Snakin-1, a cysteine-rich plant antimicrobial peptide, offers an antibody a chemically mixed site. A loop crowded with positively charged lysines lies beside a helix bearing an exposed tyrosine, so a binder has to accommodate charge and greasy surface side by side.

The target sequence: MAGSEIGGTTAFCSGKCQVRCSKASIKDGCLKYCNICCKECKCVPPGTYGNKDQCPCYRDKVVKGTKKPKCP

The starting antibody Fv: VH: QVQLPESGPRLVKPSETLSLTCSVSGESIIISDPYWTWIRQHPGKGLEWIGNILITGIRDYSPSLKTRLTISIDTSKNQFYLRLNSATAADTAVYYCARDNDLTDNPILDSEPLAVWGQGTTVTVSS VL: DIVMTQSPLSLPVTPGEPASISCRSSQSRVDDDDDDVLDWYLQKPGQSPQLLIYLASKRASGVPDRFSGSGSGTYFTLKISRVEAEDVGVYYCMQFGNGPYTFGQGTKVEIK

Co-folded model of the target and the binder:
């Protein structure tokens, strides 16, 4: 059963974030914030970096008061 | 109670690398809000922000230091680090680490920015 | 870089009297959420800085209510309604946001 998503949004985000963070130097921190952003945006950019234009909500989350990206 | 002791050599020779460690105690660096920050205070010049690191690995550096600066984090040791290459006398300062909280909409993470500072460690760069 | 300018730079005070410190930024500090991204810190003699006020007007935990912050945009004020001897030290405003975080020059408050 390929990619079964029993828990809905949580299972979707966990699976996508495992891929997104697979090459992260700080994997636990990447997974934490990827899942937070994914829960809100229902989207994770494909690959291990870049492609954020495919998830505008995820791309546009920034640190308060700045233009610095919050989502890996 | 969260504490942020700074450690490292107090005397650095010109052209060598200034290296400091901030050891986070009283909370887990991976669980708390994400910014881990270095700030320094020069004799007679007040406070200067050096840079920070998000636990995702995203870094933000003062433009004046960027070419010499590396900030890194080791979540398994509950520590983060400052490395400043090619030190000069202008790098003589008291160095602080600090926890900087993100003020976004998350109610659990809606806490005060730069509310916790280390005690500071004096680094002298001298021949 | 956003320049933060404090006034006065030196402020001798008598205990029991009010005190006021201003901070002016070279650009508006209002962010996309209409918050002023401006903080106030106190560094007491021999200590690390401590947060007093954040987002221009919010008092940090454990900070006495004699401290208050006000202002918006480019002009901000820290007020102490009745100065106590323990309030001596150097007060800094700081902005975060565009470019590096930057501090004002500091205002040294001391008993006259």

All structures and outcomes here come from computation, and no affinity has been measured. Numbering runs sequentially along each chain. Antibody residues are marked heavy or light, and unmarked residues belong to the target.

Initially, CDR-H1 and CDR-H2 cover the helix around Tyr33, while aspartates from both chains meet the lysine loop. Each candidate is built from the reference, the best design so far, and compared with it.

The first candidate, heavy I31A/T56I/L109F, is a far better predicted binder and becomes the reference. In CDR-H2, heavy Thr56 rests against Cys30, Tyr33 and Pro72, and isoleucine trades Cys30 for Lys70. A nonpolar side chain plausibly suits these rings and the lysine's hydrocarbon stem, though the edit is not tested alone. Heavy Ala31 keeps a backbone hydrogen bond to Lys32, and heavy Phe109 makes no lasting contact.

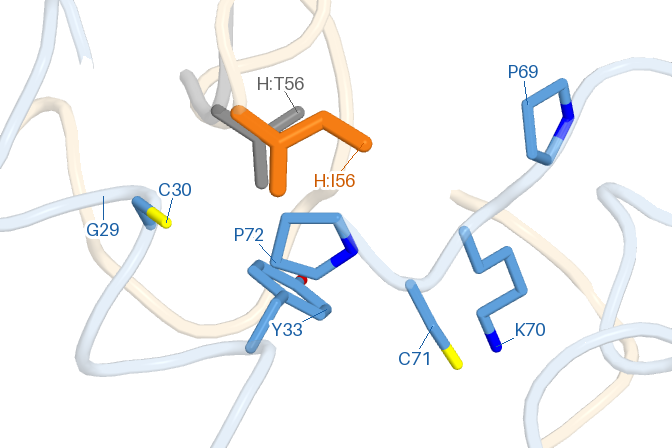
Heavy T56I, with the old side chain gray, the new one orange, and target residues including Tyr33, Lys70 and Pro72 blue. These views use one predicted model apiece and draw its polar contacts as dashes; the discussion ignores those that don't recur across predictions.

With heavy A31N/I55A/I56L, predicted affinity is far lower. The complex cannot be modelled reliably, leaving only the old contacts as clues. Heavy Ile55 lies against Gly29 and Tyr33, which alanine may leave uncovered, while leucine reshapes the neighboring contact.

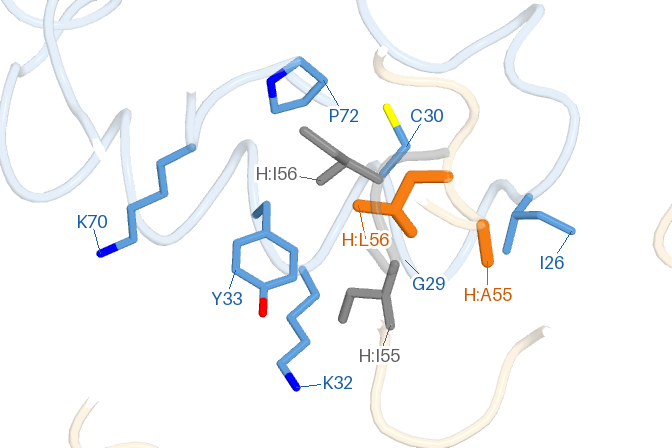
Heavy I55A/I56L near Gly29, Tyr33 and Pro72.

Heavy D102E/L103Y with light D31R gives a much poorer predicted binder, with no dependable placement. In the reference, heavy Asp102 of CDR-H3 forms a salt bridge with Lys70, and light Asp31 of CDR-L1 does so with Lys64. Arginine would probably turn the latter attraction into repulsion.

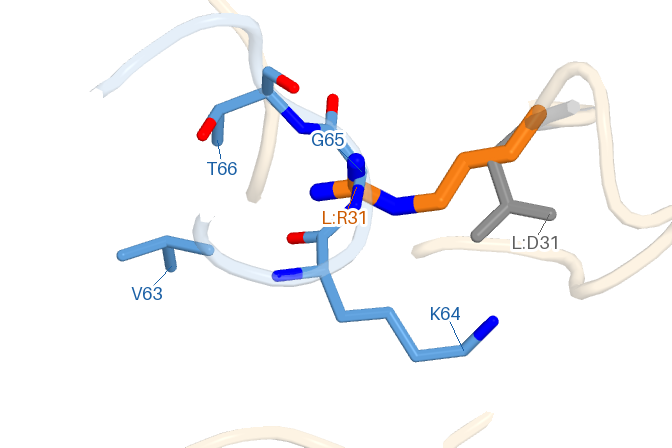
Light D31R, overlaid on the reference pose, beside Lys64 and Gly65.

Combining heavy L54R/I55M/I56H with light L55Y lowers predicted affinity sharply. The new geometry is uncertain, but heavy Leu54 originally leans on Lys68, where arginine could bring like charges together. Both CDR-H2 isoleucines against Tyr33 are also replaced, as is the light-chain leucine touching Lys64.

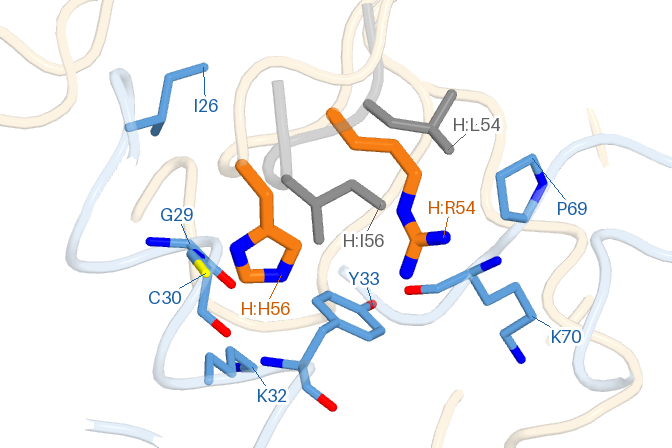
Heavy L54R/I56H, overlaid on the reference pose, near Ile26, Tyr33 and Lys70.

Heavy S32Y/I58M/D60Y/D102Q is a poorer predicted binder. Heavy Tyr60 still touches Lys68 but loses the salt bridge. Heavy Gln102 only grazes Lys64, whereas aspartate contacts Val63, hydrogen-bonds to the Lys64 backbone and pairs with Lys70. A backbone hydrogen bond to Tyr33 also goes and contact with Pro69 fades, although light Asn98 now reaches Lys67. Lost charge pairing is a likely contributor.

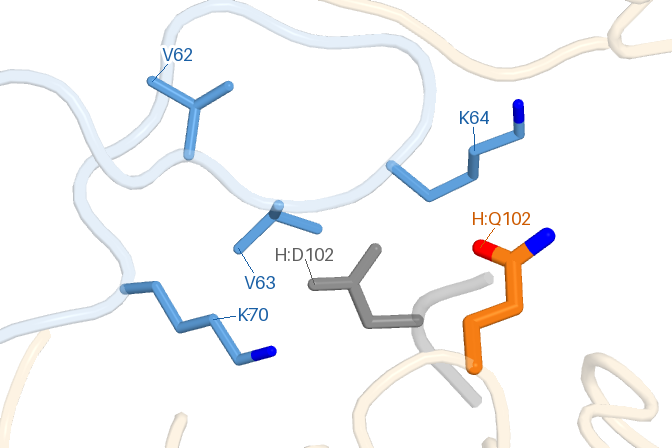
Heavy D102Q with Val62, Val63, Lys64 and Lys70.

Next, heavy S32R/I55K/T104Y plus light G97N has far lower predicted affinity and no trustworthy bound structure. Heavy Ser32 and heavy Ile55 both meet Tyr33 in the reference, and positive charges there may be unwelcome on so basic a target. Tyrosine could also crowd Lys64, which heavy Thr104 touches.

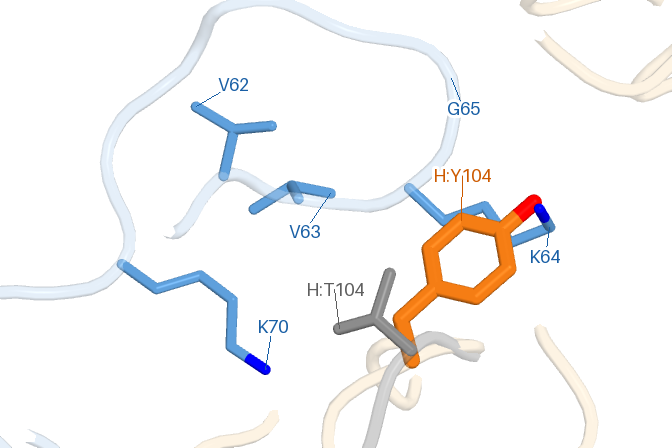
Heavy T104Y, overlaid on the reference pose, near Val62, Lys64 and Lys70.

The pair heavy D33E/D60N makes a far poorer predicted binder, whose contacts are unresolved. Heavy Asp33 only brushes Tyr33, but heavy Asp60 forms a salt bridge with Lys68. Asparagine keeps roughly the same shape without the charge, which may be the costly part.

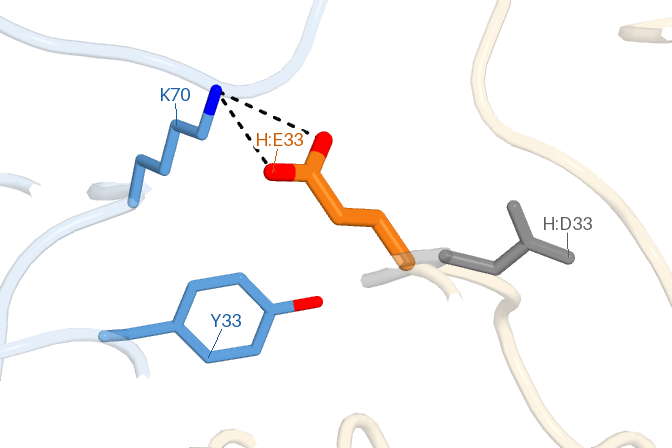
Heavy D33E beside Tyr33 and Lys70.

For heavy I30Y/L103E/D105E with light G97S, predicted affinity is much lower. Heavy Ile30 in CDR-H1 sits against Asp28 and makes a backbone hydrogen bond to Lys32, while the other edited residues have little or no contact. Tyrosine might be too bulky here, but no reliable model confirms it.

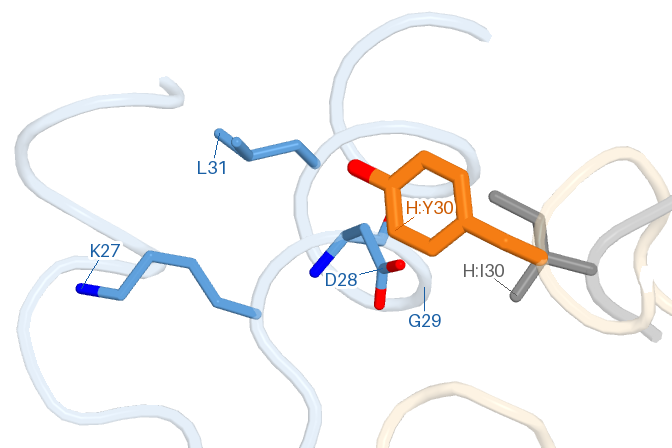
Heavy I30Y, overlaid on the reference pose, near Lys27, Asp28 and Leu31.

Heavy Y35H/D60N also yields a far poorer predicted binder that cannot be placed with confidence. Heavy Tyr35 originally covers Val63, and the charge facing Lys68 is again removed. Every candidate so far that neutralizes heavy Asp60 fares worse, suggesting that this acid matters, although other edits always accompany it.

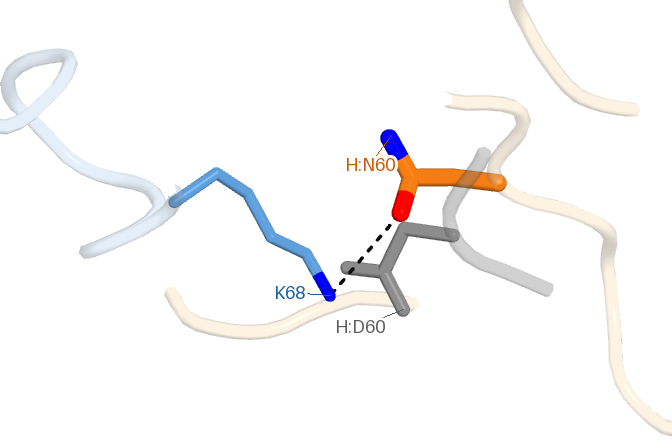
Heavy D60N and Lys68.

Predicted affinity falls steeply with heavy A31S/I56T/D102G, and the binding arrangement is unclear. Glycine removes the side chain that pairs with Lys70, while threonine returns a polar group to the Tyr33 and Pro72 surface. The starting design docks with that threonine, so it is unlikely to be the whole explanation.

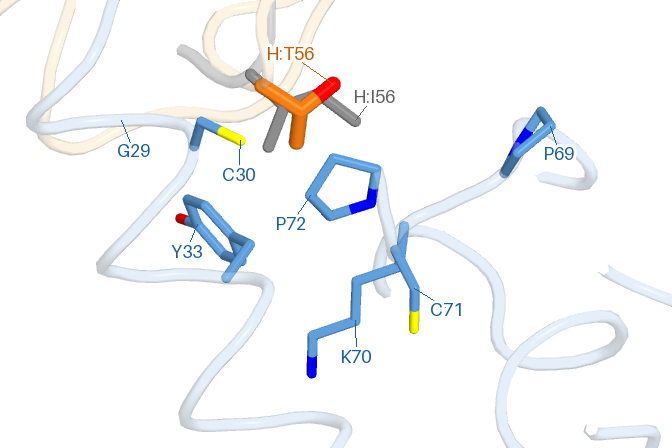
Heavy I56T near Cys30, Tyr33 and Pro72.

Heavy I56V/G57T/D105N is a much poorer predicted binder, again without a settled structure. Valine shortens the side chain against Tyr33, Lys70 and Pro72. Heavy Gly57 only skims Ile26, but glycine permits backbone angles that threonine disfavors, so CDR-H2 may be distorted.

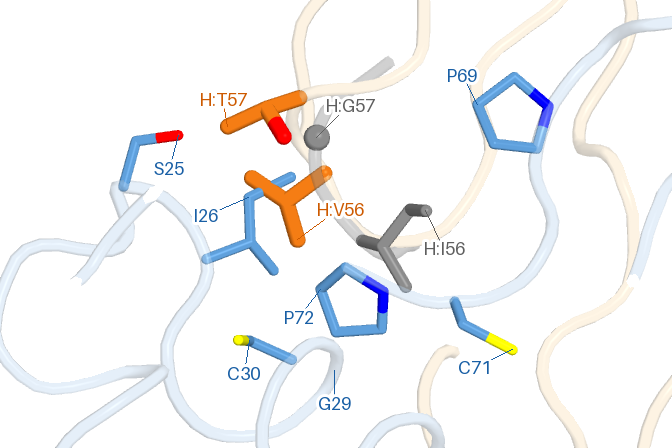
Heavy I56V/G57T, overlaid on the reference pose, near Ile26, Cys30 and Pro72.

With heavy Y35L/I55L/P107G/E112Q, predicted affinity is higher, and all four edits carry forward. Heavy Leu35 keeps the Val63 contact, so an aromatic ring appears unnecessary there. Heavy Leu55 stays on Tyr33 but leaves Gly29. Nearby, heavy Ser32 gains a backbone hydrogen bond to Lys32 and heavy Asp33 settles against Tyr33, suggesting a better seated CDR-H1. The CDR-H3 edits make no persistent contact, though they could act indirectly.

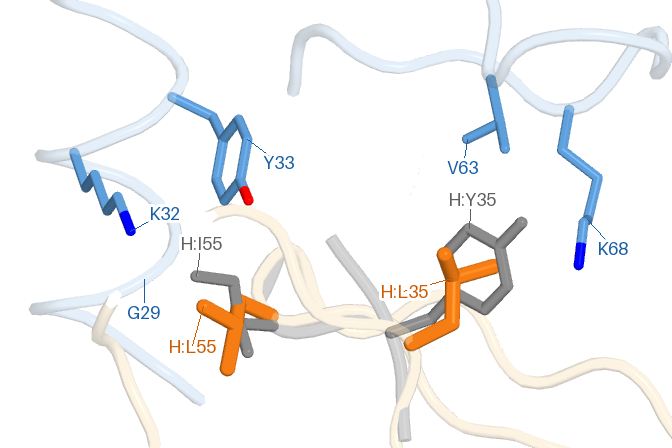
Heavy Y35L/I55L with Gly29, Tyr33 and Val63.

Against this new reference, heavy D33T/I56A with light D35E is a far poorer predicted binder, of uncertain orientation. Heavy Asp33 by now hydrogen-bonds to Tyr33 and forms a salt bridge with Lys70, which threonine cannot do. Alanine would shrink the nonpolar contact with Tyr33 and Pro72, and lengthening light Asp35 might misalign its pairing with Lys64.

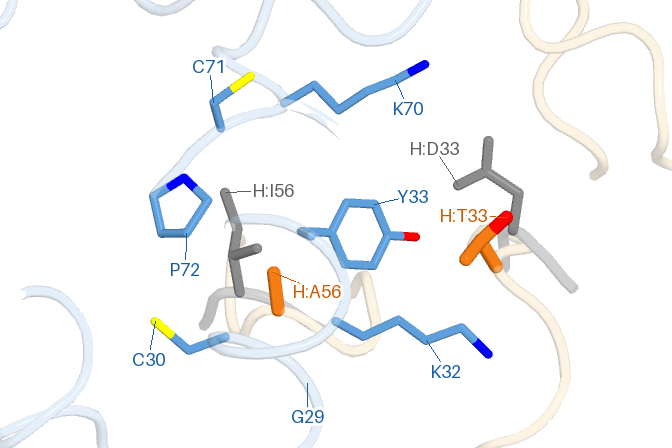
Heavy D33T/I56A near Tyr33, Lys70 and Pro72.

Heavy S32E with light Y101D gives a better predicted binder and becomes the reference. Heavy Glu32 keeps serine's backbone hydrogen bond to Lys32, and light position 101 has no stable target contact before or after. The contacts do not explain the gain, though extra negative charge may attract this basic target from a distance.

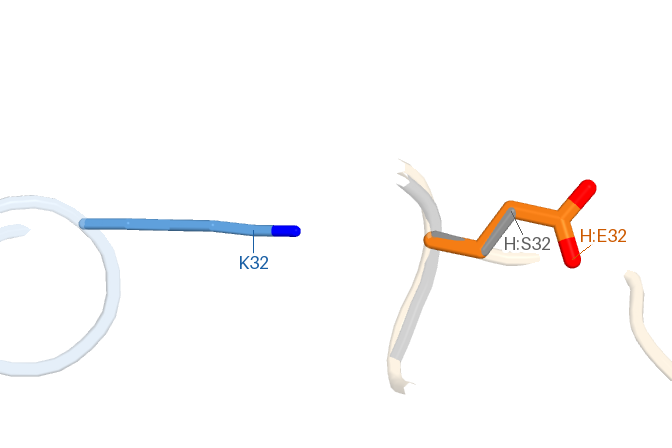
Heavy S32E beside Lys32.

Heavy L54Y/L55G has far lower predicted affinity, and its contacts cannot be assigned. Glycine removes the side chain resting on Tyr33. Heavy Leu54 lightly touches Ile26, Val63 and Pro69, and the space among them may not admit a tyrosine.

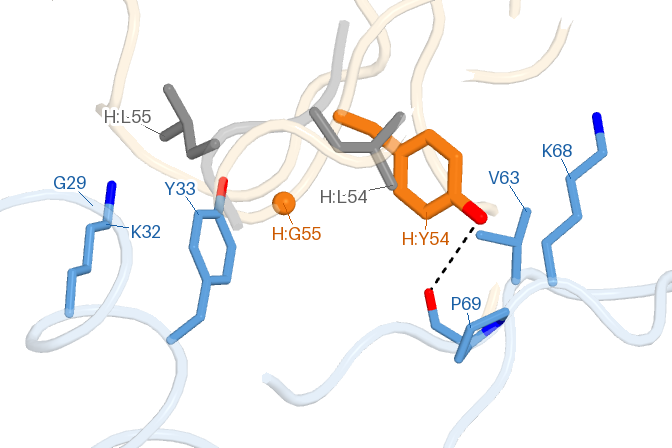
Heavy L54Y/L55G near Tyr33, Val63 and Pro69.

The candidate heavy L55K/I56T/L103I/Q112D is a much poorer predicted binder, with no convincing pose. Both aliphatic CDR-H2 residues on Tyr33 become polar or charged, and the leucine against Lys64 changes shape. Any benefit from the added acid, at a position without steady contact, seems too small to compensate.

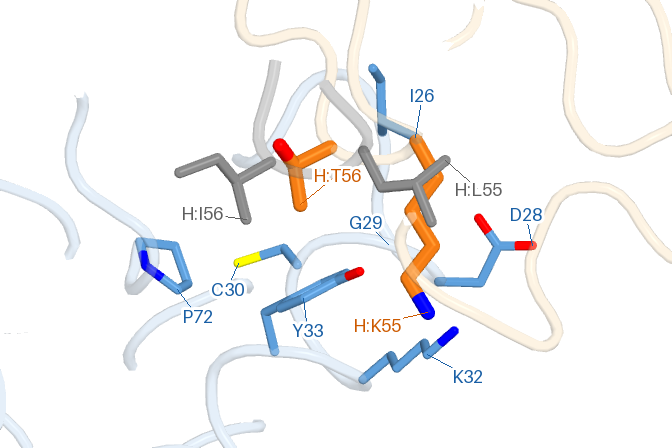
Heavy L55K/I56T, overlaid on the reference pose, near Lys32, Tyr33 and Pro72.

Heavy L55V/F109L lowers predicted affinity. Heavy Val55 touches both Gly29 and Tyr33, and light Leu55 gains contact with Lys64. However, heavy Glu32 loses its bond to Lys32, and heavy Asp33 exchanges its packing and hydrogen bond with Tyr33 for a backbone hydrogen bond. Valine may shift CDR-H1, though an indirect effect from heavy position 109, still off the target, is also possible.

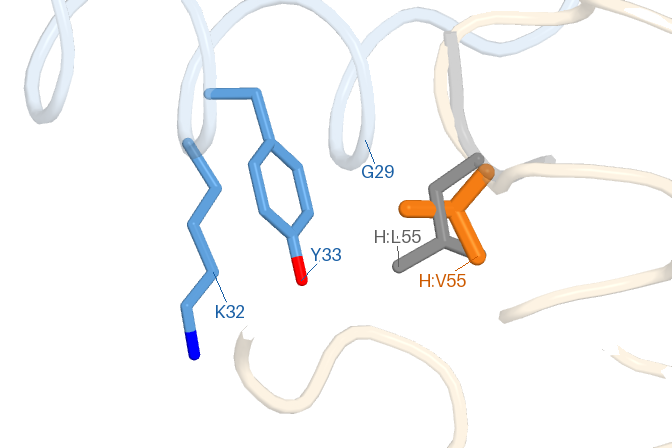
Heavy L55V with Gly29, Lys32 and Tyr33.

The best design overall carries heavy I31A/S32E/Y35L/I55L/T56I/P107G/L109F/E112Q and light Y101D. It is a far better predicted binder than the start, with a confidently modelled interface.

Its sequence: VH: QVQLPESGPRLVKPSETLSLTCSVSGESIIAEDPLWTWIRQHPGKGLEWIGNILLIGIRDYSPSLKTRLTISIDTSKNQFYLRLNSATAADTAVYYCARDNDLTDNGIFDSQPLAVWGQGTTVTVSS VL: DIVMTQSPLSLPVTPGEPASISCRSSQSRVDDDDDDVLDWYLQKPGQSPQLLIYLASKRASGVPDRFSGSGSGTYFTLKISRVEAEDVGVYYCMQFGNGPDTFGQGTKVEIK

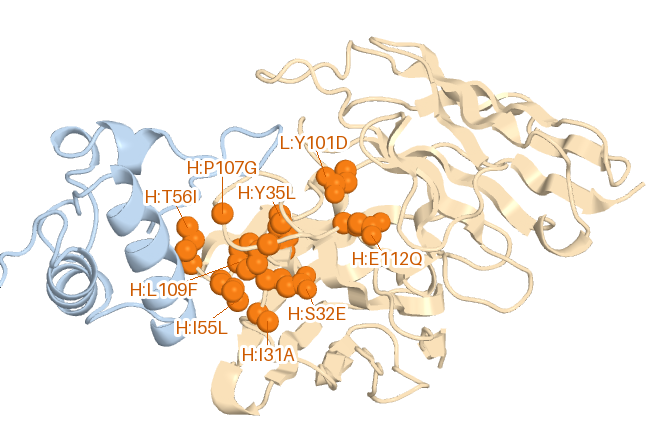
The final complex, with the target pale blue, the binder pale orange and side chains that differ from the start as orange spheres.

On this target, the predictions favor aliphatic side chains over the nonpolar surface: heavy Leu55 and heavy Ile56 on Tyr33, the latter also on Pro72, with heavy Leu35 on Val63 and heavy Ile58 on Pro69. Heavy Ile30 and heavy Glu32 hold the helix through backbone hydrogen bonds to Lys32.

For the lysine loop they favor aspartates: heavy Asp33 and heavy Asp102 at Lys70, heavy Asp60 at Lys68, and light Asp31, light Asp33 and light Asp35 around Lys64. They disfavor candidates that remove such charges, add positive residues at the interface, or put tiny or polar side chains at heavy positions 55 and 56. Because every candidate combines edits, this overall pattern is better supported than any single substitution.